The binder, a nanobody, covers a largely helical surface of a DUF4332 domain-containing protein from the Terrabacteria group, where nonpolar side chains lie among arginines and acidic residues.

Target sequence: MKRVEARTLRKTGVRTTEKLLKRAGTRSGRRELASATGLPERSILTWVNRADLMRVKGIGEEYSDLLEAAGVETCKELRNRNAQSLLGRMTQINSKKRLVRRLPTEVMVRRWVDHAKELPPAVSH

Starting binder: QLQLVESGGGLVQAGGSMRLSCAASRNISLALVGWHRQAPGKQRELVAKILPGGTGYADSVKGRFTISRDNTKNTVYLQMNSLKVEDTAVYYCAAALPFSGNEYWGQGTQVTVSS

A model of the two together, with the target as the first chain:
């Protein structure tokens, strides 16, 4: 694998979460992108899952990192979580890892869970 | 903005070992991170890379070099064993984040292998 892999992903025009989800949300799309880029399908799925989670209003890279550490990688997983319990887990993790500068409030986490329930599925397997 | 700082370079005798570190200013667990090297008069070449779910190596270093990542420290390592004089180069850490058009580079650390 070469320095060129990062450029290869850029060359395919996949520079935003929306474009990645459109291109690689399906398994066939992920296989095609893997073939075109030489990147492992597993790596692409990891990035697709992050893009899916970031569709939720208020979830950016920092909060996505914290959510992933708490066991939530996708909207499907997020929509099924209890907001108070999830915040407790995130608080415990951030006290050790300092993944975010400010913890979300319980109200924010409830809004994330509710928004995830409204979003259509973007990733299939 | 991502900043990368390499460390761990220096002088080592052939057959020796050395560990390079690439410290990142923020989380790089999802990044494609590579170690590159440039010997005097030569083009920069990829030596090792790490990404979610995999690693890769140039043929010239397979079995001797190991790339690893410690996400709790935002650091990527290059363990270099059985060093040869031809491994002498400036070693650079580079990272590409998903969803970004940018590639980030460190300043480099010199590795000199003496016979």
């Amino acid at each position: 694998m070469k320095r060129v892999e990062a450029r290869t992903l850029r060359k395919t025009g996949v520079r935003t979460t929306e474009k990645l989800l459109k291109r690689a949300g399906t398994r066939s799309g992920r296989r095609e992108l893997a073939s075109a880029t030489g990147l492992p399908e597993r790596s692409i799925l990891t990035w697709v899952n992050r893009a899916d989670l970031m569709r939720v209003k208020g979830i950016g890279e920092e909060y996505s990192d914290l959510l992933e550490a708490a066991g939530v990688e996708t909207c499907k997983e997020l929509r099924n979580r209890n907001a108070q319990s999830l915040l407790g887990r995130m608080t415990q993790i951030n006290s050790k890892k300092r993944l975010v500068r400010r913890l979300p409030t319980e109200v924010m986490v409830r809004r994330w869970v509710d928004h995830a329930k409204e979003l259509p599925p973007a990733v299939s397997h | 903005q991502l900043q990368l700082v390499e460390s761990g370079g220096g002088l080592v005798q052939a057959g020796g070992s050395m560990r390079l570190s690439c410290a990142a200013s923020r989380n790089i667990s999802l990044a494609l991170v590579g170690w590159h090297r440039q010997a005097p008069g030569k083009q920069r070449e990829l030596v090792a890379k790490i990404l979610p779910g995999g690693t890769g190596y140039a043929d010239s270093v397979k079995g001797r070099f190991t790339i690893s990542r410690d996400n709790t420290k935002n650091t990527v390592y290059l363990q270099m064993n059985s060093l040869k004089v031809e491994d002498t180069a400036v070693y650079y850490c580079a990272a590409a984040l998903p969803f970004s058009g940018n590639e980030y580079w460190g300043q480099g650390t010199q590795v000199t292998v003496s016979s």

All structures and binding changes here are computed, and none has been checked by measurement. Numbering runs sequentially along each chain, without an antibody scheme. Residues belong to the binder unless marked as the target's, and the starting binder is the first running best.

Does G54→A/P98→T retain, exceed or fall short of the starting binder's affinity? It is predicted to fall far short. G54 in CDR2 has no steady contact, while P98 in CDR3 rests against target W47. The variant cannot be placed reliably, and either mutation could be responsible.

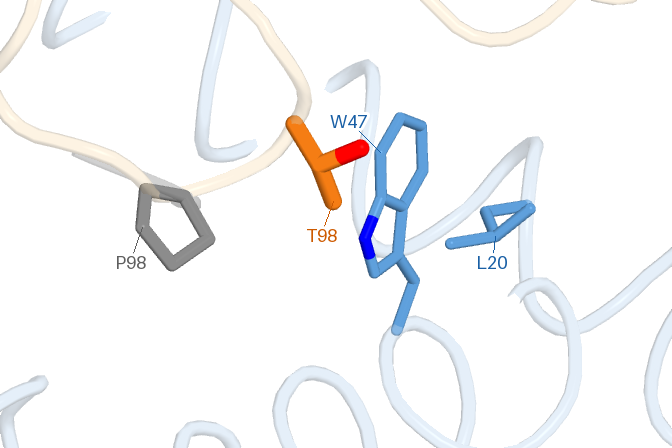
P98→T near target L20 and W47, with the old side chain gray, the new one orange and target residues blue. Only one of the repeated predictions is pictured each time, with dashes for its possible hydrogen bonds; the text counts only contacts that most of the models share.

Suppose G56→V/F99→A is present: is this a poorer binder? Yes, a far poorer one in the prediction. G56 in CDR2 makes no lasting contact, but F99 in CDR3 nestles among target T17, L20, W47, R50 and A51. Alanine probably leaves that space empty, though no dependable complex emerges and valine may also hurt.

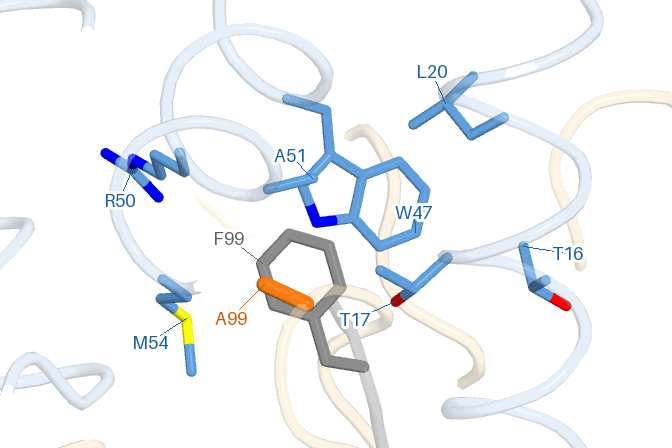
F99→A among target T17, L20, W47, R50 and A51.

Could you say whether P52→F loses or gains affinity? It loses much of its predicted affinity. P52 in CDR2 lies against target T46 and W47, and its backbone hydrogen-bonds to target S43. The variant finds no convincing fit, perhaps because phenylalanine is too bulky here.

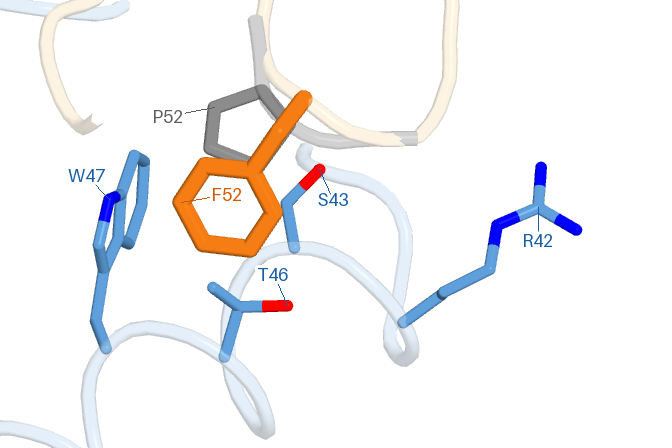
P52→F laid onto the earlier pose, beside target S43, T46 and W47.

Does L97→K/E103→D bind the target more tightly than the running best? Yes, it is predicted to, and both CDR3 mutations carry forward. L97 has no steady partner, whereas K97 forms a salt bridge with target E61. Position 103 trades its salt bridge with target R3 for packing and a hydrogen bond to the backbone of target A6. Elsewhere, R26 and K49 lose their bridges to target E61 and E5, respectively.

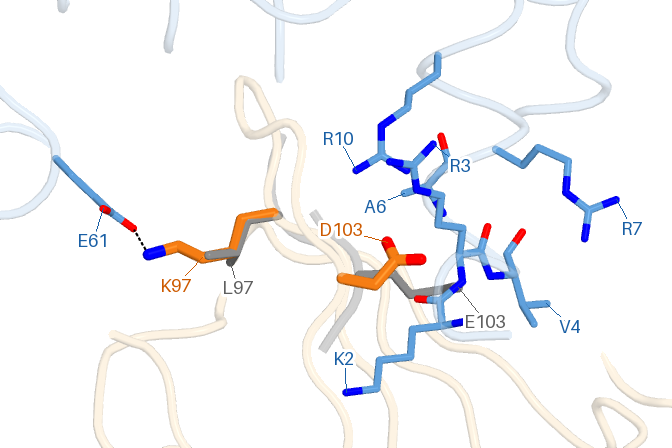
L97→K/E103→D with target R3, A6 and E61.

Consider P98→S/D103→L: does it raise, lower or preserve binding? It sharply lowers predicted binding. The proline against target W47 and the aspartate bonded to target A6 both go, and the variant's placement is uncertain.

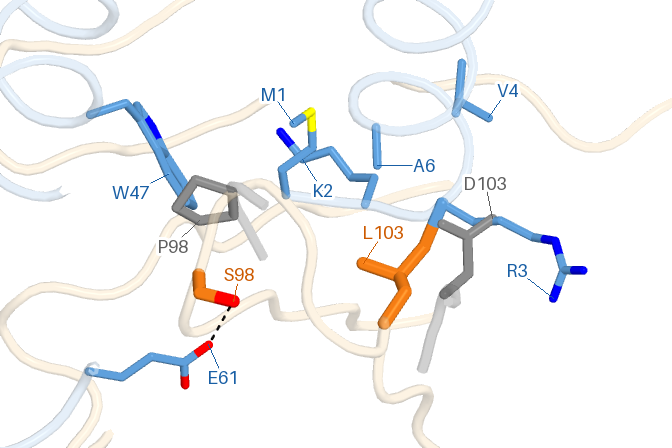
P98→S/D103→L with target A6 and W47.

Does L30→W retain, exceed or fall short of the running best's binding? It retains it in the prediction and is not kept. Both CDR1 residues touch target R50 and hydrogen-bond through their backbone to target W47, so the larger ring seems to add little.

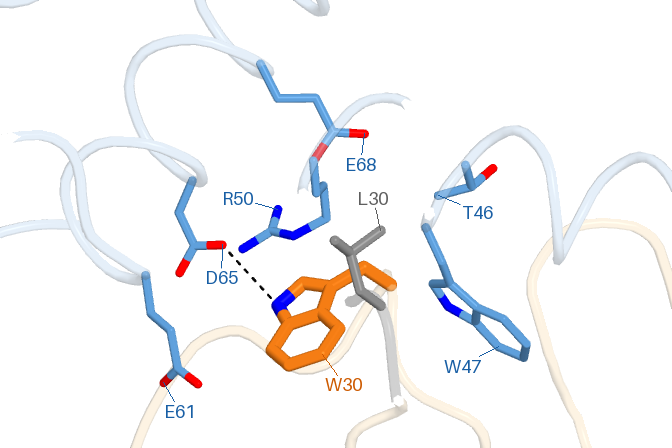
L30→W beside target W47 and R50.

Suppose the binder carries S29→F/F99→T: does it become poorer? Yes, it is expected to be much poorer. S29 in CDR1 only grazes target E68, while F99 sits against target T16, T17, L20 and A51. Threonine may be too small for that space, but no reliable structure emerges and S29→F may share the blame.

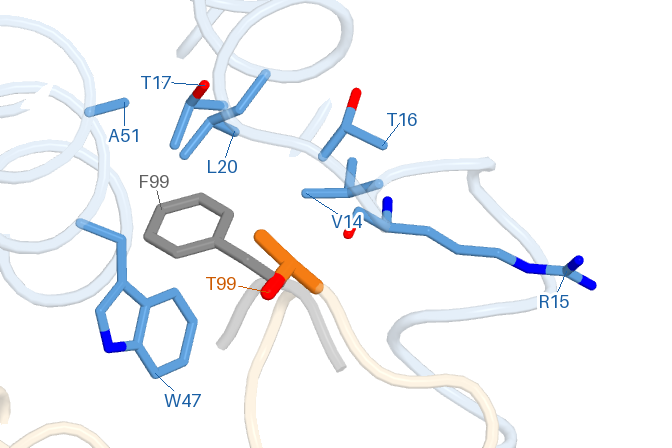
F99→T laid onto the earlier pose, among target T16, T17, L20 and A51.

Can you tell whether S29→K/L32→Y loses or gains affinity? It loses predicted affinity. In CDR1, K29 turns a faint contact with target E68 into a salt bridge, and Y32 meets target V4 and E5 where L32 only brushes target L39. K49 also regains its bridge to target E5. These contacts do not explain the loss.

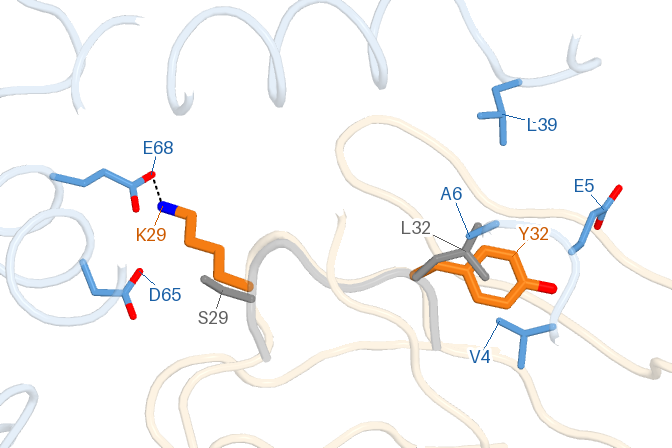
S29→K/L32→Y with target V4, E5, L39 and E68.

Does G53→D/K97→F hold the target more tightly? No, modelled binding is far weaker, with no trustworthy placement. Aspartate may crowd the spot where G53 in CDR2 skims target R42 and S43, and phenylalanine cannot replace lysine's salt bridge with target E61.

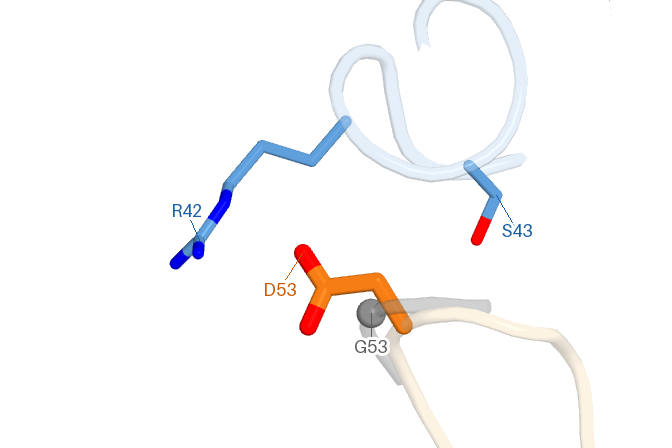
G53→D beside target R42 and S43.

Consider D103→L alone: does it raise, lower or preserve binding? It greatly lowers predicted binding, and the complex is poorly defined. Leucine's side chain cannot hydrogen-bond to the backbone of target A6, a plausible cause. This mutation could therefore account for the earlier P98→S/D103→L result by itself.

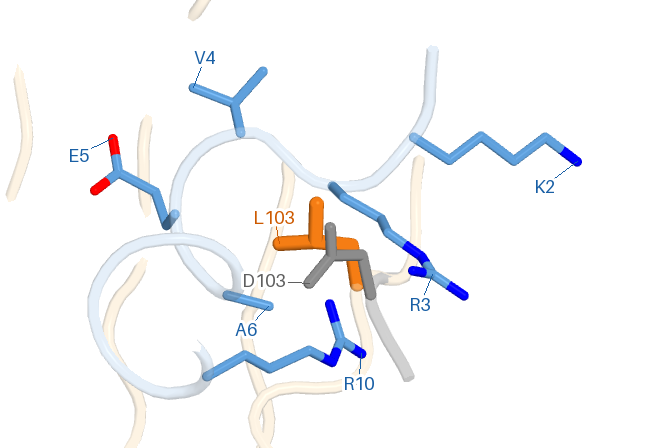
D103→L laid onto the earlier pose, near target R3, A6 and R10.

Does L30→I retain, exceed or fall short of the running best's affinity? It is predicted to exceed it and carries forward. Isoleucine keeps the backbone hydrogen bond to target W47 and extends packing from target R50 to target T46 and W47. Branching nearer the backbone probably fits this helix better than leucine or tryptophan does.

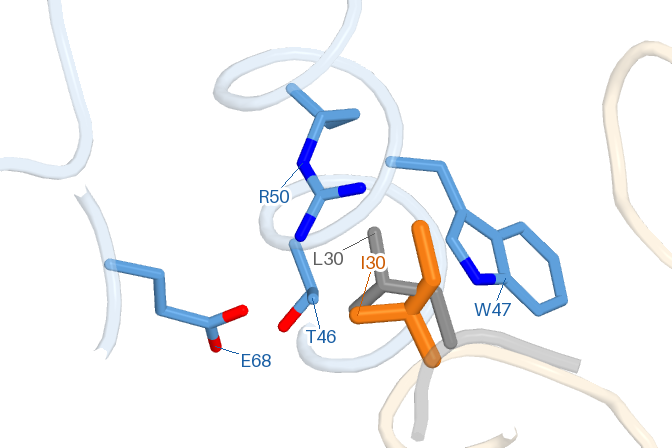
L30→I beside target T46, W47 and R50.

Suppose R26→S/L51→I is introduced: is the binder poorer? Yes, it is predicted to be. Neither arginine nor serine at 26 in CDR1 holds a steady contact, and both residues at 51 in CDR2 lean on target P40. S29 even gains a hydrogen bond to target E68, so the contacts leave the decline unexplained.

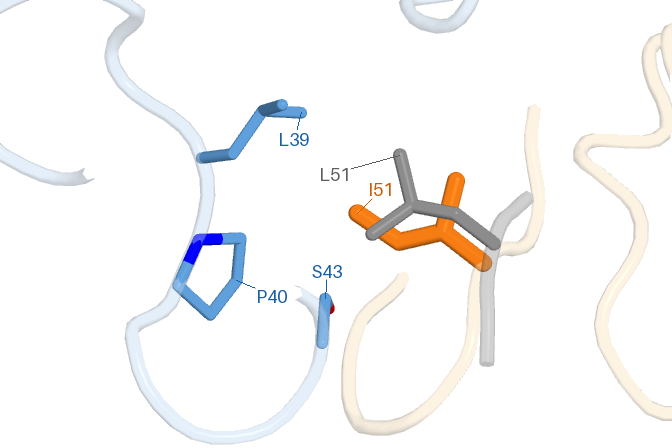
L51→I near target L39, P40 and S43.

Would you say Y57→N loses or gains affinity? Neither is predicted, so the running best stays. A glancing CDR2 contact with target M1 disappears, the binder shifts, and the backbone of S100 gains a hydrogen bond to target R10.

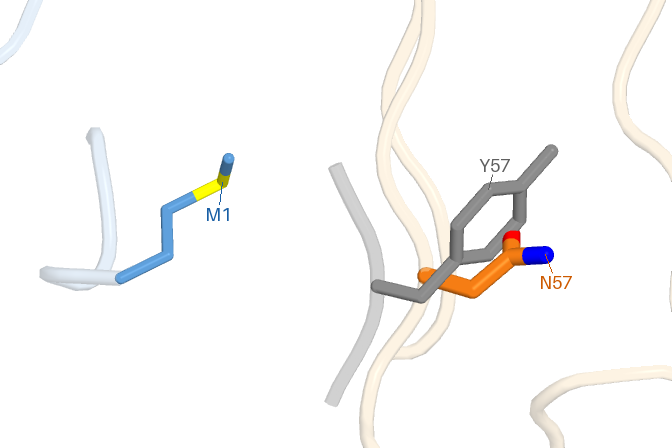
Y57→N near target M1.

Does P98→I/S100→R bind more tightly than the running best? No, computed binding is weaker. I98 keeps proline's contact with target W47 and adds target L9. R100 makes a backbone hydrogen bond to target R10, where S100 has no steady partner. The contacts do not account for the drop, though losing proline may loosen CDR3.

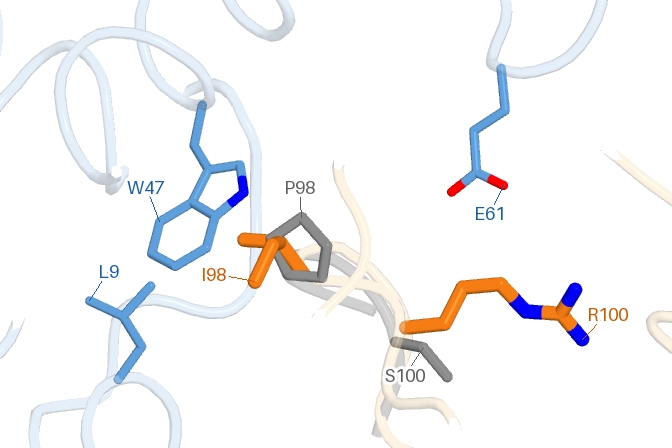
P98→I/S100→R with target L9, W47 and E61.

Consider L51→V/F99→L: does it raise, lower or preserve binding? It preserves predicted binding and is not adopted. V51 still touches target P40. L99 keeps target T16 and T17 but exchanges target L20, W47, R50 and A51 for target V14 and a backbone hydrogen bond to target R10. A ring seems dispensable here if enough nonpolar bulk remains.

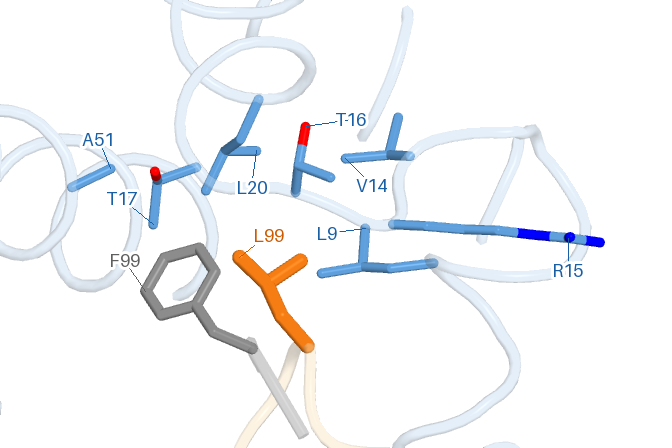
F99→L among target V14, T16, T17 and L20.

Does F99→Y/N102→Q retain, exceed or fall short of the running best's binding? It exceeds it in the prediction, and both mutations carry forward. Y99 gives up some of phenylalanine's packing but lies against target W47, R50, M54 and E61. It hydrogen-bonds to target R50 and E61 and, backbone to backbone, to target T17. Q102 merely brushes target R10, where N102 has no steady contact. Tyrosine's hydroxyl plausibly suits these charged neighbours, but this round isolates neither mutation.

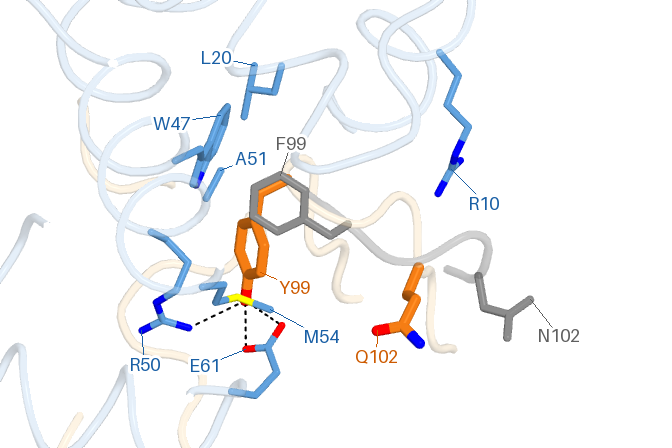
F99→Y/N102→Q with target R10, W47, R50, M54 and E61.

Suppose P52→N/G53→T is present: is this a poorer binder? Yes, predicted binding falls steeply. N52 replaces proline's packing against target S43, T46 and W47 with hydrogen bonds to the first two. T53, like glycine, bonds to target S43, and it also presses against that residue and target R42. Y99 loses its hydrogen bonds to target T17 and E61, suggesting that the disturbance reaches CDR3.

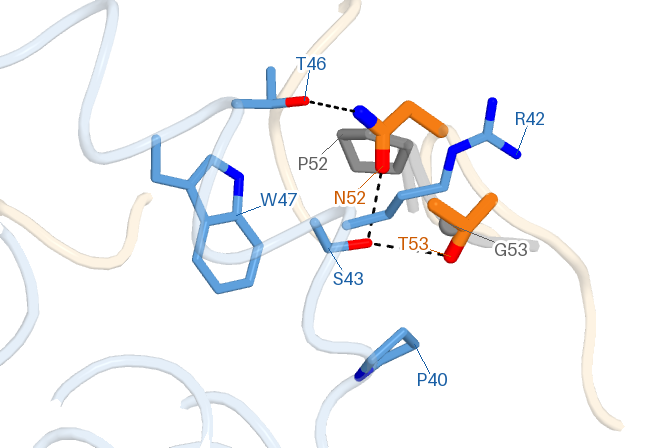
P52→N/G53→T beside target R42, S43, T46 and W47.

The best design overall carries L30→I/L97→K/F99→Y/N102→Q/E103→D. It is predicted to bind far better than the start, with moderate confidence in its modelled interface.

Its sequence: QLQLVESGGGLVQAGGSMRLSCAASRNISIALVGWHRQAPGKQRELVAKILPGGTGYADSVKGRFTISRDNTKNTVYLQMNSLKVEDTAVYYCAAAKPYSGQDYWGQGTQVTVSS

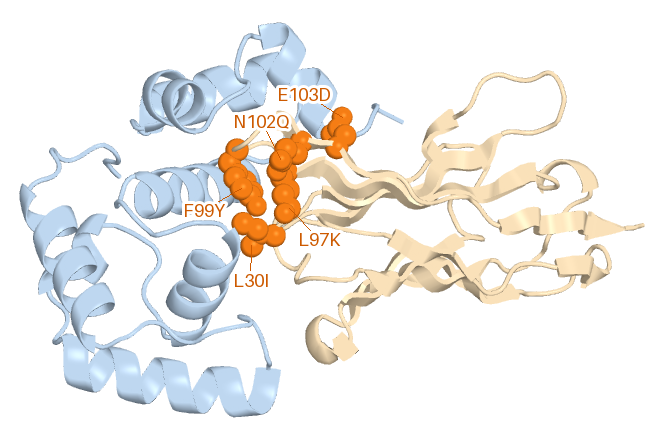
The whole final complex, with the target pale blue, the binder pale orange and side chains that differ from the start as orange spheres.

The predictions favor close packing around target W47 and its helix: isoleucine at 30, prolines at 52 and 98, and a large side chain at 99. Tyrosine, tested alongside Q102, fills that last position in the best design, combining packing with hydrogen bonds. Around this core, they favor lysine at 97 facing target E61 and an acidic residue at 103, where aspartate finally pairs with target R10.

They disfavor phenylalanine at 52 and leucine at 103. Paired mutations also caution, less conclusively, against small residues at 99 and against replacing G53 or P98. Extra contacts alone are no guarantee of better predicted binding.